Researcher: This nanobody covers a helical surface on the CipC-like antibiotic response protein from Dikarya, where glycines and hydrophobic side chains lie among charged ones.

The target is: MAWGWEESEHAHREVYNGEQHHEGKFSHEFAAGAASFAAMKAYEDYERKEGKPVSHAFAKELIAGIVGGEVDKLAETKGMDWFDREKAHRHAKQNAEHMYEERYERRNY

The starting binder is: QVQLVETGGGLVQPGGSLRLSCAASGFSFDLYPMGWARQVPGKGLEWVSYILNKGSAYYQSSVKGRFTISRDNAKSTVYLQMNSLKPEDTAVYYCARTYLVVTGGEPGVSANYWGQGTQVTVSS

Co-folded model of the target and the binder:
Amino acid sequence: MAWGWEESEHAHREVYNGEQHHEGKFSHEFAAGAASFAAMKAYEDYERKEGKPVSHAFAKELIAGIVGGEVDKLAETKGMDWFDREKAHRHAKQNAEHMYEERYERRNY
Amino acid sequence: QVQLVETGGGLVQPGGSLRLSCAASGFSFDLYPMGWARQVPGKGLEWVSYILNKGSAYYQSSVKGRFTISRDNAKSTVYLQMNSLKPEDTAVYYCARTYLVVTGGEPGVSANYWGQGTQVTVSS
């Protein structure tokens, strides 16, 4: 399931600020939400510094490239067996694309 | 698990051409940028080219115009077409699964999985 900005921001907060919760490991969906939010924030910081990409399609390509690093970083900081890494990568890329579309392509036309 | 297998290296005369292939498995290939790096004798590892998941490509200046990176997402394969080869291109070439690092300027690239490498030798 693809997540929006609200759900992904919540997951990010829980992963980075709320370490003392829960009976178990985060799901790959939760990890994907956290990673996708981090990737989108990195993209937005980059866009602010470097200007808009030439197209939405290219922007999504950049974001997909960033997401992989964010999932791997999360896996390294929380451990290799904390979540299903491949499912998290797949969901994080899908989720980041939806977040981009929600903020940048869902305009009143 | 993630596997990257390079083929297509060999011995070629200056001015010749080679096409490297990298067969990937164990991950959703179409979601990842991919790259080629090379280890030149007596020097460190250097990036040659990388390609984003939908085909946008980047090249180091010394190979731009001579090398073309491409990918076939349906076959989970990335290619490096190397034309007008020079002795300076002699190296072990490695395929990599990559991710982008955006800190300022042009996007950078880093790798978390590498192939075993294939030797390219350009000599008379």

Modeller: All structures and binding effects here come from computer prediction, not laboratory measurement. Numbering runs sequentially along each chain, without an antibody scheme.

Researcher: In the binder's CDR3 loop, V102 rests against target A42, Y46 and I66. What is your verdict on V102→A?

Modeller: Unfavourable; predicted binding goes down. No reliable bound arrangement emerges, but alanine probably leaves too much of that hydrophobic patch uncovered. The starting design remains the current lead.

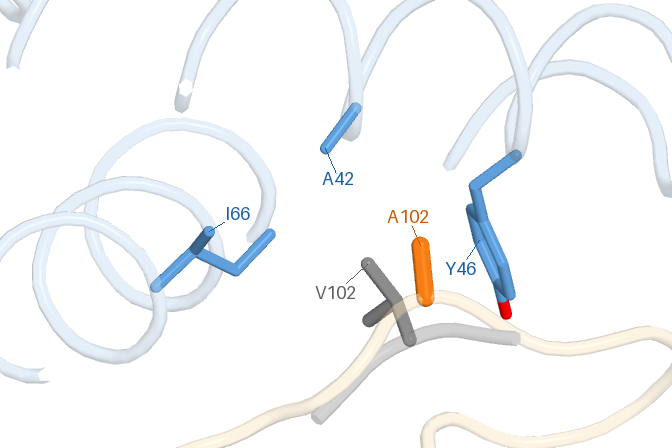
V102→A beside target A42, Y46 and I66, with the old side chain gray, the new one orange and target residues blue. These views use one predicted model apiece and draw its polar contacts as dashes; the discussion ignores those that don't recur across predictions.

Researcher: Binder L100, also in CDR3, touches target L62 and G65 and shares a backbone-to-backbone hydrogen bond with G65. What does L100→H do to complex formation?

Modeller: It is predicted to be strongly disfavoured, so leucine stays. The binder's placement becomes uncertain. A polar, rigid ring plausibly fits badly where the two backbones approach so closely.

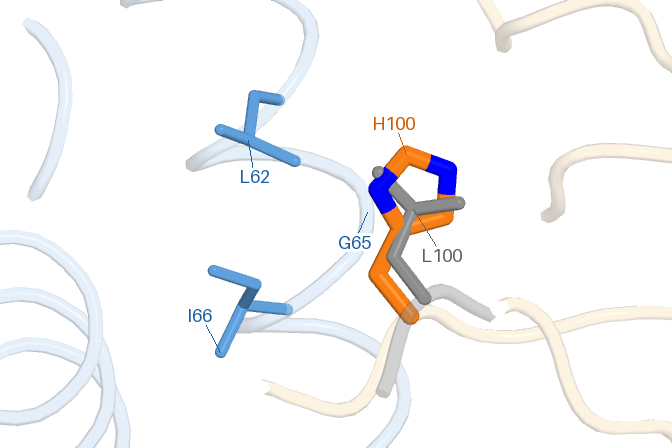
L100→H with target L62, G65 and I66.

Researcher: In CDR2, N53 only grazes target E61 and A64. Is N53→Q likely to strengthen binding?

Modeller: No, it is predicted to weaken it, and the current lead stands. There are no dependable new contacts to inspect, though glutamine's longer reach may be awkward here.

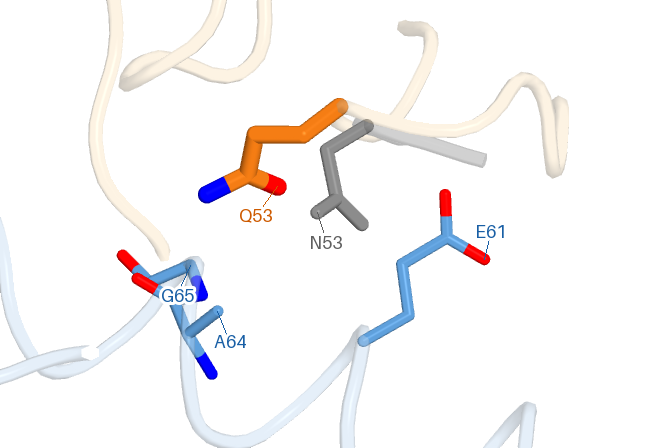
N53→Q with target E61, A64 and G65.

Researcher: E106 in CDR3 has no consistent contact with the target. How would E106→H change the interaction?

Modeller: It is expected to strengthen it, and this design becomes the current lead. H106 lies against target K49 and hydrogen-bonds to target E50. Binder G105 loses its backbone bond to E50, while binder Y58 gains contact with target F58. The benefit may come from an idle side chain now engaging the helix.

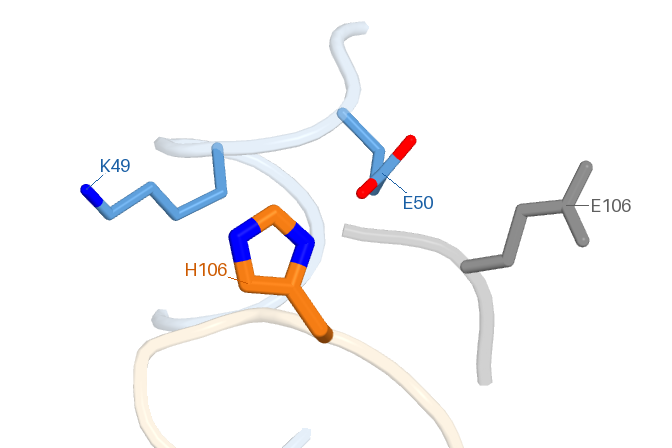
E106→H with target K49 and E50, the old binder laid onto the new pose.

Researcher: K54 in CDR2 leans on target E61 and hydrogen-bonds to it through the backbone. Does K54→T damage the interface?

Modeller: Yes, predicted binding suffers badly, so the mutation is dropped. The complex cannot be modelled with confidence. Threonine branches right beside the backbone, which may disturb the loop shape that holds E61.

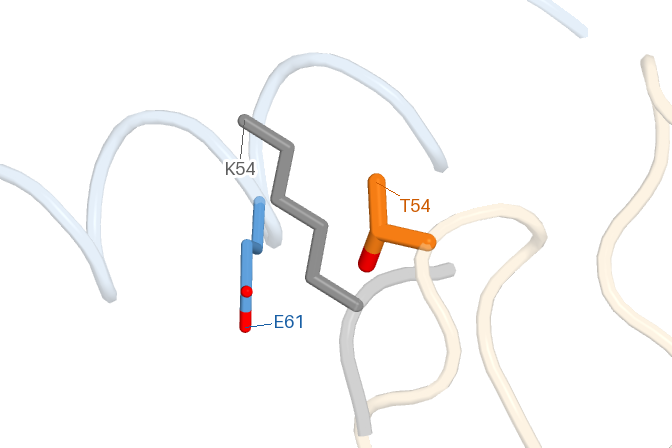
K54→T with target E61.

Researcher: Binder Y58, in CDR2, now sits against target F58. How do you judge Y58→H?

Modeller: Favourably; modelled binding goes up, and H58 joins H106 in the current lead. Yet the histidine makes no lasting target contact, and a salt bridge from binder D30 to target R90 is lost. The contacts do not explain this gain.

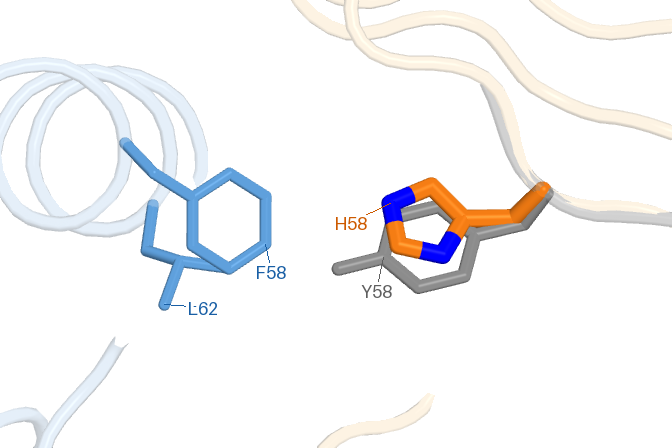
Binder Y58→H with target F58 and L62.

Researcher: F27 in CDR1 just brushes target E86. What do you predict for complex formation with F27→N?

Modeller: It is predicted to be essentially unaffected, so the current lead keeps F27. Asparagine is just as marginal a neighbour of E86, and binder S28 loses its backbone bond to that residue. Position 27 seems to contribute little directly.

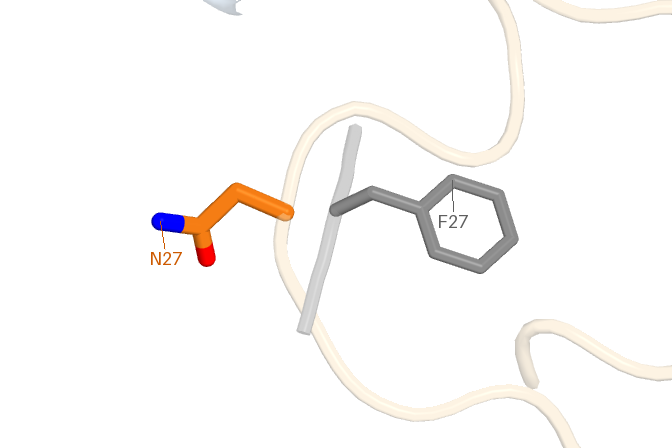
F27→N, the old binder laid onto the new pose, with no target residue close enough to draw.

Researcher: In CDR2, S56 touches target F58 and hydrogen-bonds to target E61 through both backbone and side chain, while binder H58 has no steady partner. Are S56→N and H58→Y together likely to strengthen binding?

Modeller: No, they are predicted to weaken it greatly, and neither is kept. N56 retains those contacts and also presses on E61, while binder Y58 meets target F58 again. Asparagine may crowd a spot suited to serine, and tyrosine undoes the previous gain, but the contacts show no clear cause and the blame cannot be divided.

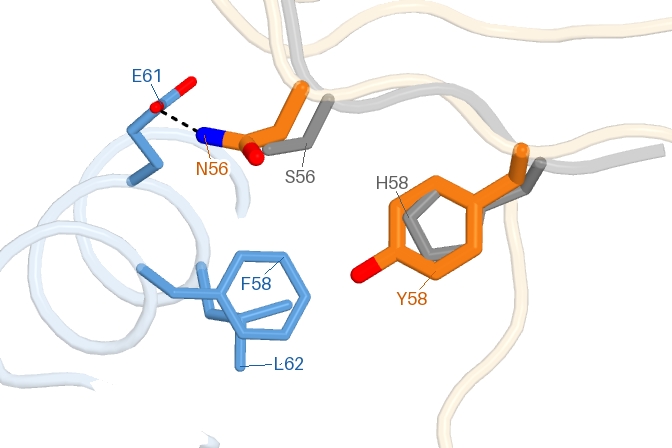
S56→N and H58→Y with target F58, E61 and L62.

Researcher: G55 in CDR2 offers a backbone hydrogen bond to target E61. What would G55→N do to the interaction?

Modeller: The prediction is a weaker interaction, so glycine stays. The bond to E61 survives. Elsewhere, binder D30 regains its salt bridge with target R90, and binder S28 loses its backbone bond to target E86. Glycine's flexibility may let this turn form with less strain.

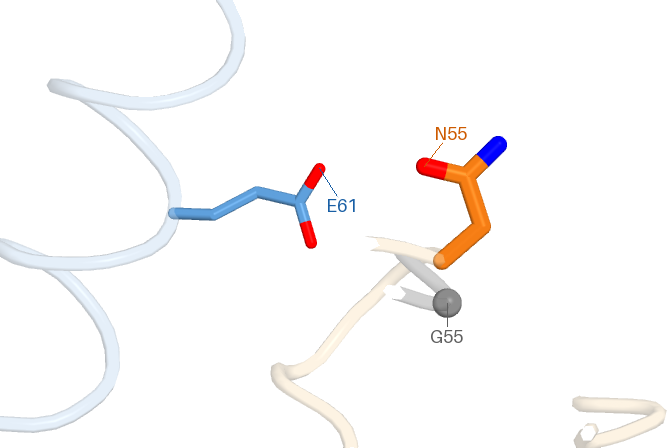
G55→N with target E61.

Researcher: Back in CDR3, V102 covers target A42, Y46 and I66. Would V102→Y harm the interface?

Modeller: Yes, computed binding suffers severely, and valine is retained. Tyrosine touches target D45 and Y46 but leaves A42 and I66, and binder H106 loses its hold on target K49 and E50. With alanine also unfavourable, this patch appears to need a medium-sized hydrophobic side chain.

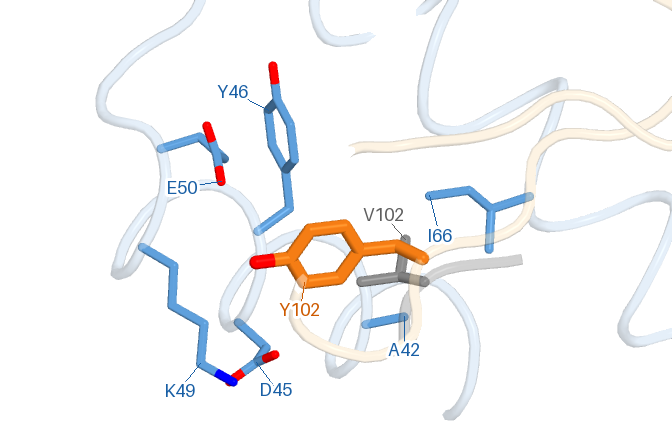
V102→Y with target A42, D45, Y46, K49, E50 and I66.

Researcher: K54 in CDR2 rests on target E61 and bonds to it through the backbone, while P107 in CDR3 touches target Y46. What is the verdict on K54→E with P107→L?

Modeller: Favourable; predicted binding rises, and both enter the current lead. Each new residue keeps its predecessor's contacts, and the salt bridge from binder D30 to target R90 returns. Leucine may cover the aromatic ring better, and a backbone bond needs no positive side chain at 54. Neither mutation can be credited alone.

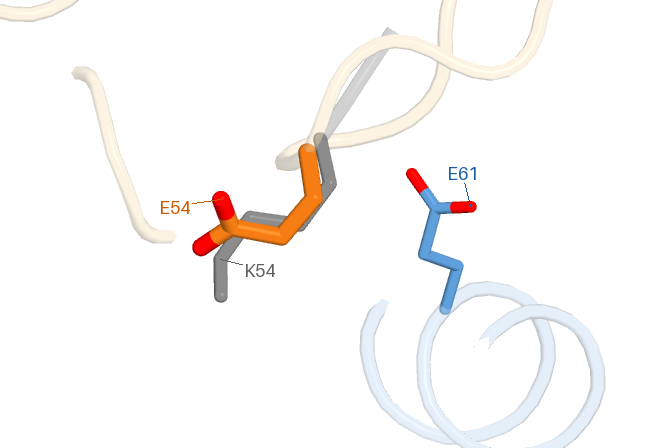
K54→E with target E61.

Researcher: D30 in CDR1 makes that salt bridge with target R90. How does complex formation fare with D30→N?

Modeller: It is predicted to stay about the same, and D30 remains. The neutral asparagine has no stable target contact, suggesting the bridge adds little, as often happens when water competes for charged groups.

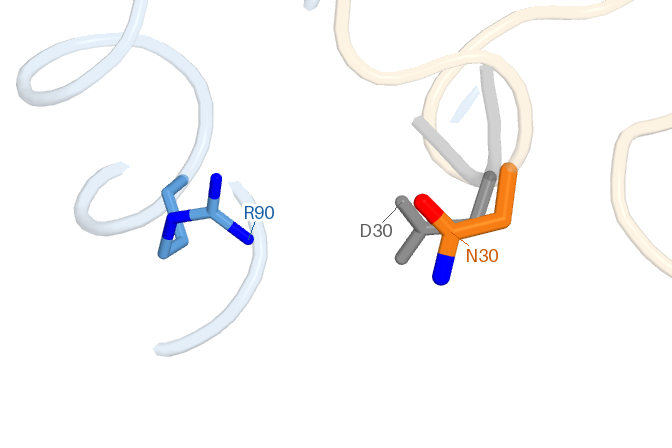
D30→N with target R90.

Researcher: H106 in CDR3 contacts target K49 and hydrogen-bonds to target E50. Is H106→D likely to improve binding?

Modeller: No, the prediction is neutral, so the current lead keeps histidine. Aspartate lies against K49 and forms a salt bridge with it, but also sits near the negative E50. Attraction and repulsion may offset each other. Since both residues engage K49 and the original glutamate does not, fit may matter more than charge.

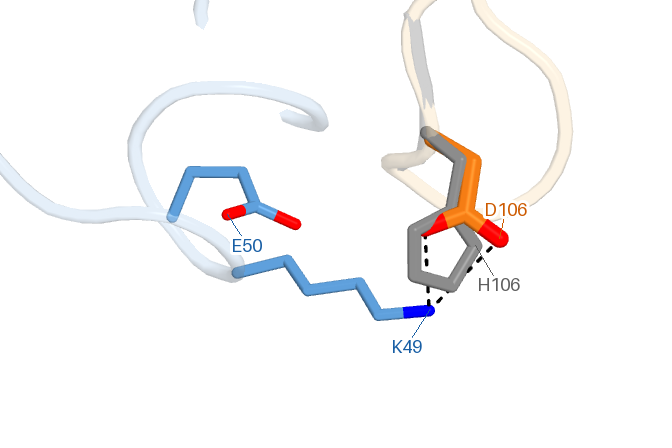
H106→D with target K49 and E50.

Researcher: In CDR2, L52 now nestles against target F58, E61 and L62, while binder E54 touches E61 and makes a backbone bond to it. How would L52→M with E54→H alter the interaction?

Modeller: They are expected to weaken it, so both are set aside. H54 preserves the E61 contacts, but M52 touches only E61. Binder S56 also loses its contact with F58 and its backbone bond to E61. Poorer hydrophobic packing is a plausible cause, though the two mutations are not separated.

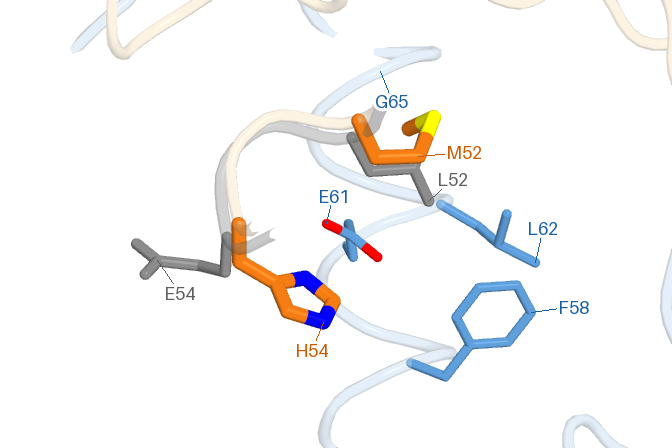
L52→M and E54→H with target F58, E61, L62 and G65.

Researcher: N53 in CDR2 makes only glancing contact with target E61, A64 and K93. Does N53→I hurt the interface?

Modeller: No, modelled binding holds, though without a gain the current lead keeps N53. Isoleucine settles against target A64 and K93, and binder S28 gains packing with target E86. It may fit where glutamine does not because it reaches less far, but extra contacts bring no clear benefit.

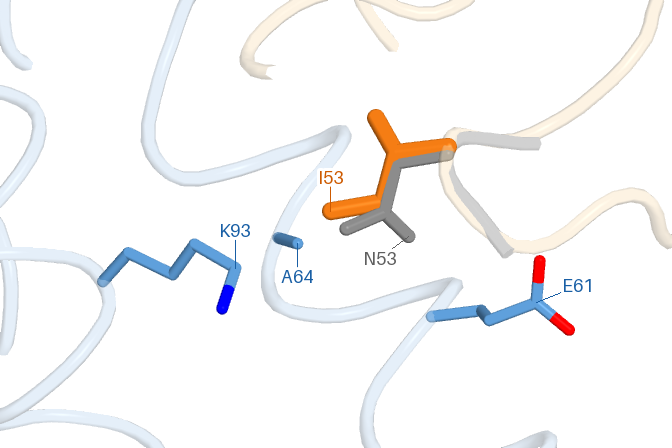
N53→I with target E61, A64 and K93.

Researcher: L52 in CDR2 still spans target F58, E61 and L62. What verdict does L52→T get?

Modeller: Unfavourable; predicted binding falls, and leucine stays. Threonine hydrogen-bonds to E61, and binder H58 reaches target F58, but binder E54, G55 and S56 all lose their backbone bonds to E61. Leucine probably both covers the hydrophobic patch and positions the loop, which one new polar contact cannot replace.

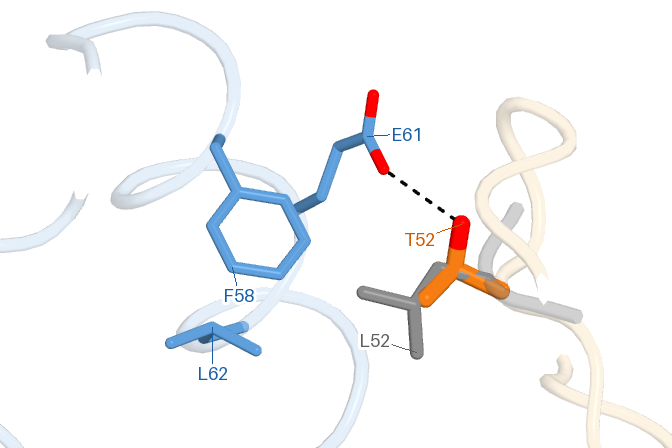
L52→T with target F58, E61 and L62.

Researcher: Which design ranks best overall?

Modeller: The one carrying K54→E, Y58→H, E106→H and P107→L. It is predicted to bind far better than the start, with a confidently modelled interface.

Its sequence is: QVQLVETGGGLVQPGGSLRLSCAASGFSFDLYPMGWARQVPGKGLEWVSYILNEGSAHYQSSVKGRFTISRDNAKSTVYLQMNSLKPEDTAVYYCARTYLVVTGGHLGVSANYWGQGTQVTVSS

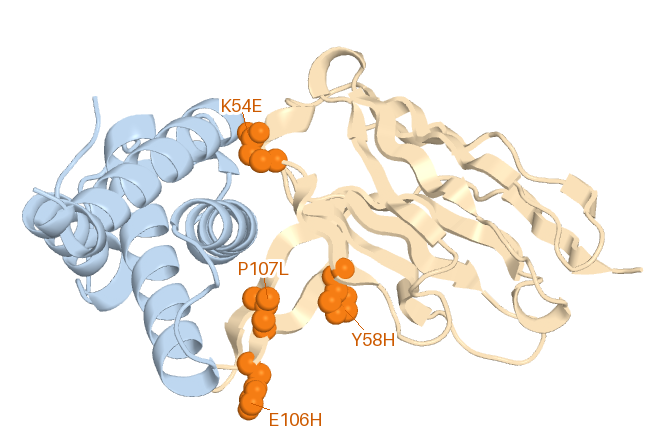
The whole final complex, with the target pale blue, the binder pale orange and side chains that differ from the start as orange spheres.

Researcher: What does this target want from a binder?

Modeller: The predictions favour well-fitted aliphatic side chains: binder L100 over target L62, G65 and I66, binder V102 against target A42, Y46 and I66, and binder L52 across target F58, E61 and L62. They also favour a CDR2 turn whose backbone at 54 to 56 bonds to target E61, with glycine at 55 and serine at 56.

On the binder, histidine is preferred to tyrosine at 58, histidine or aspartate at 106 can engage target K49, and E54 and L107 are supported as a pair. Hydrogen bonds from binder S28, Y32 and N112 to target E86 and R90, H89 and D72 respectively extend the interface, though no design substitutes those residues.

The predictions argue against shrinking or greatly enlarging binder V102, and against histidine at 100, threonine at 52 or 54, glutamine at 53 and asparagine at 55. They favour preserving hydrophobic fit and loop shape over simply adding contacts.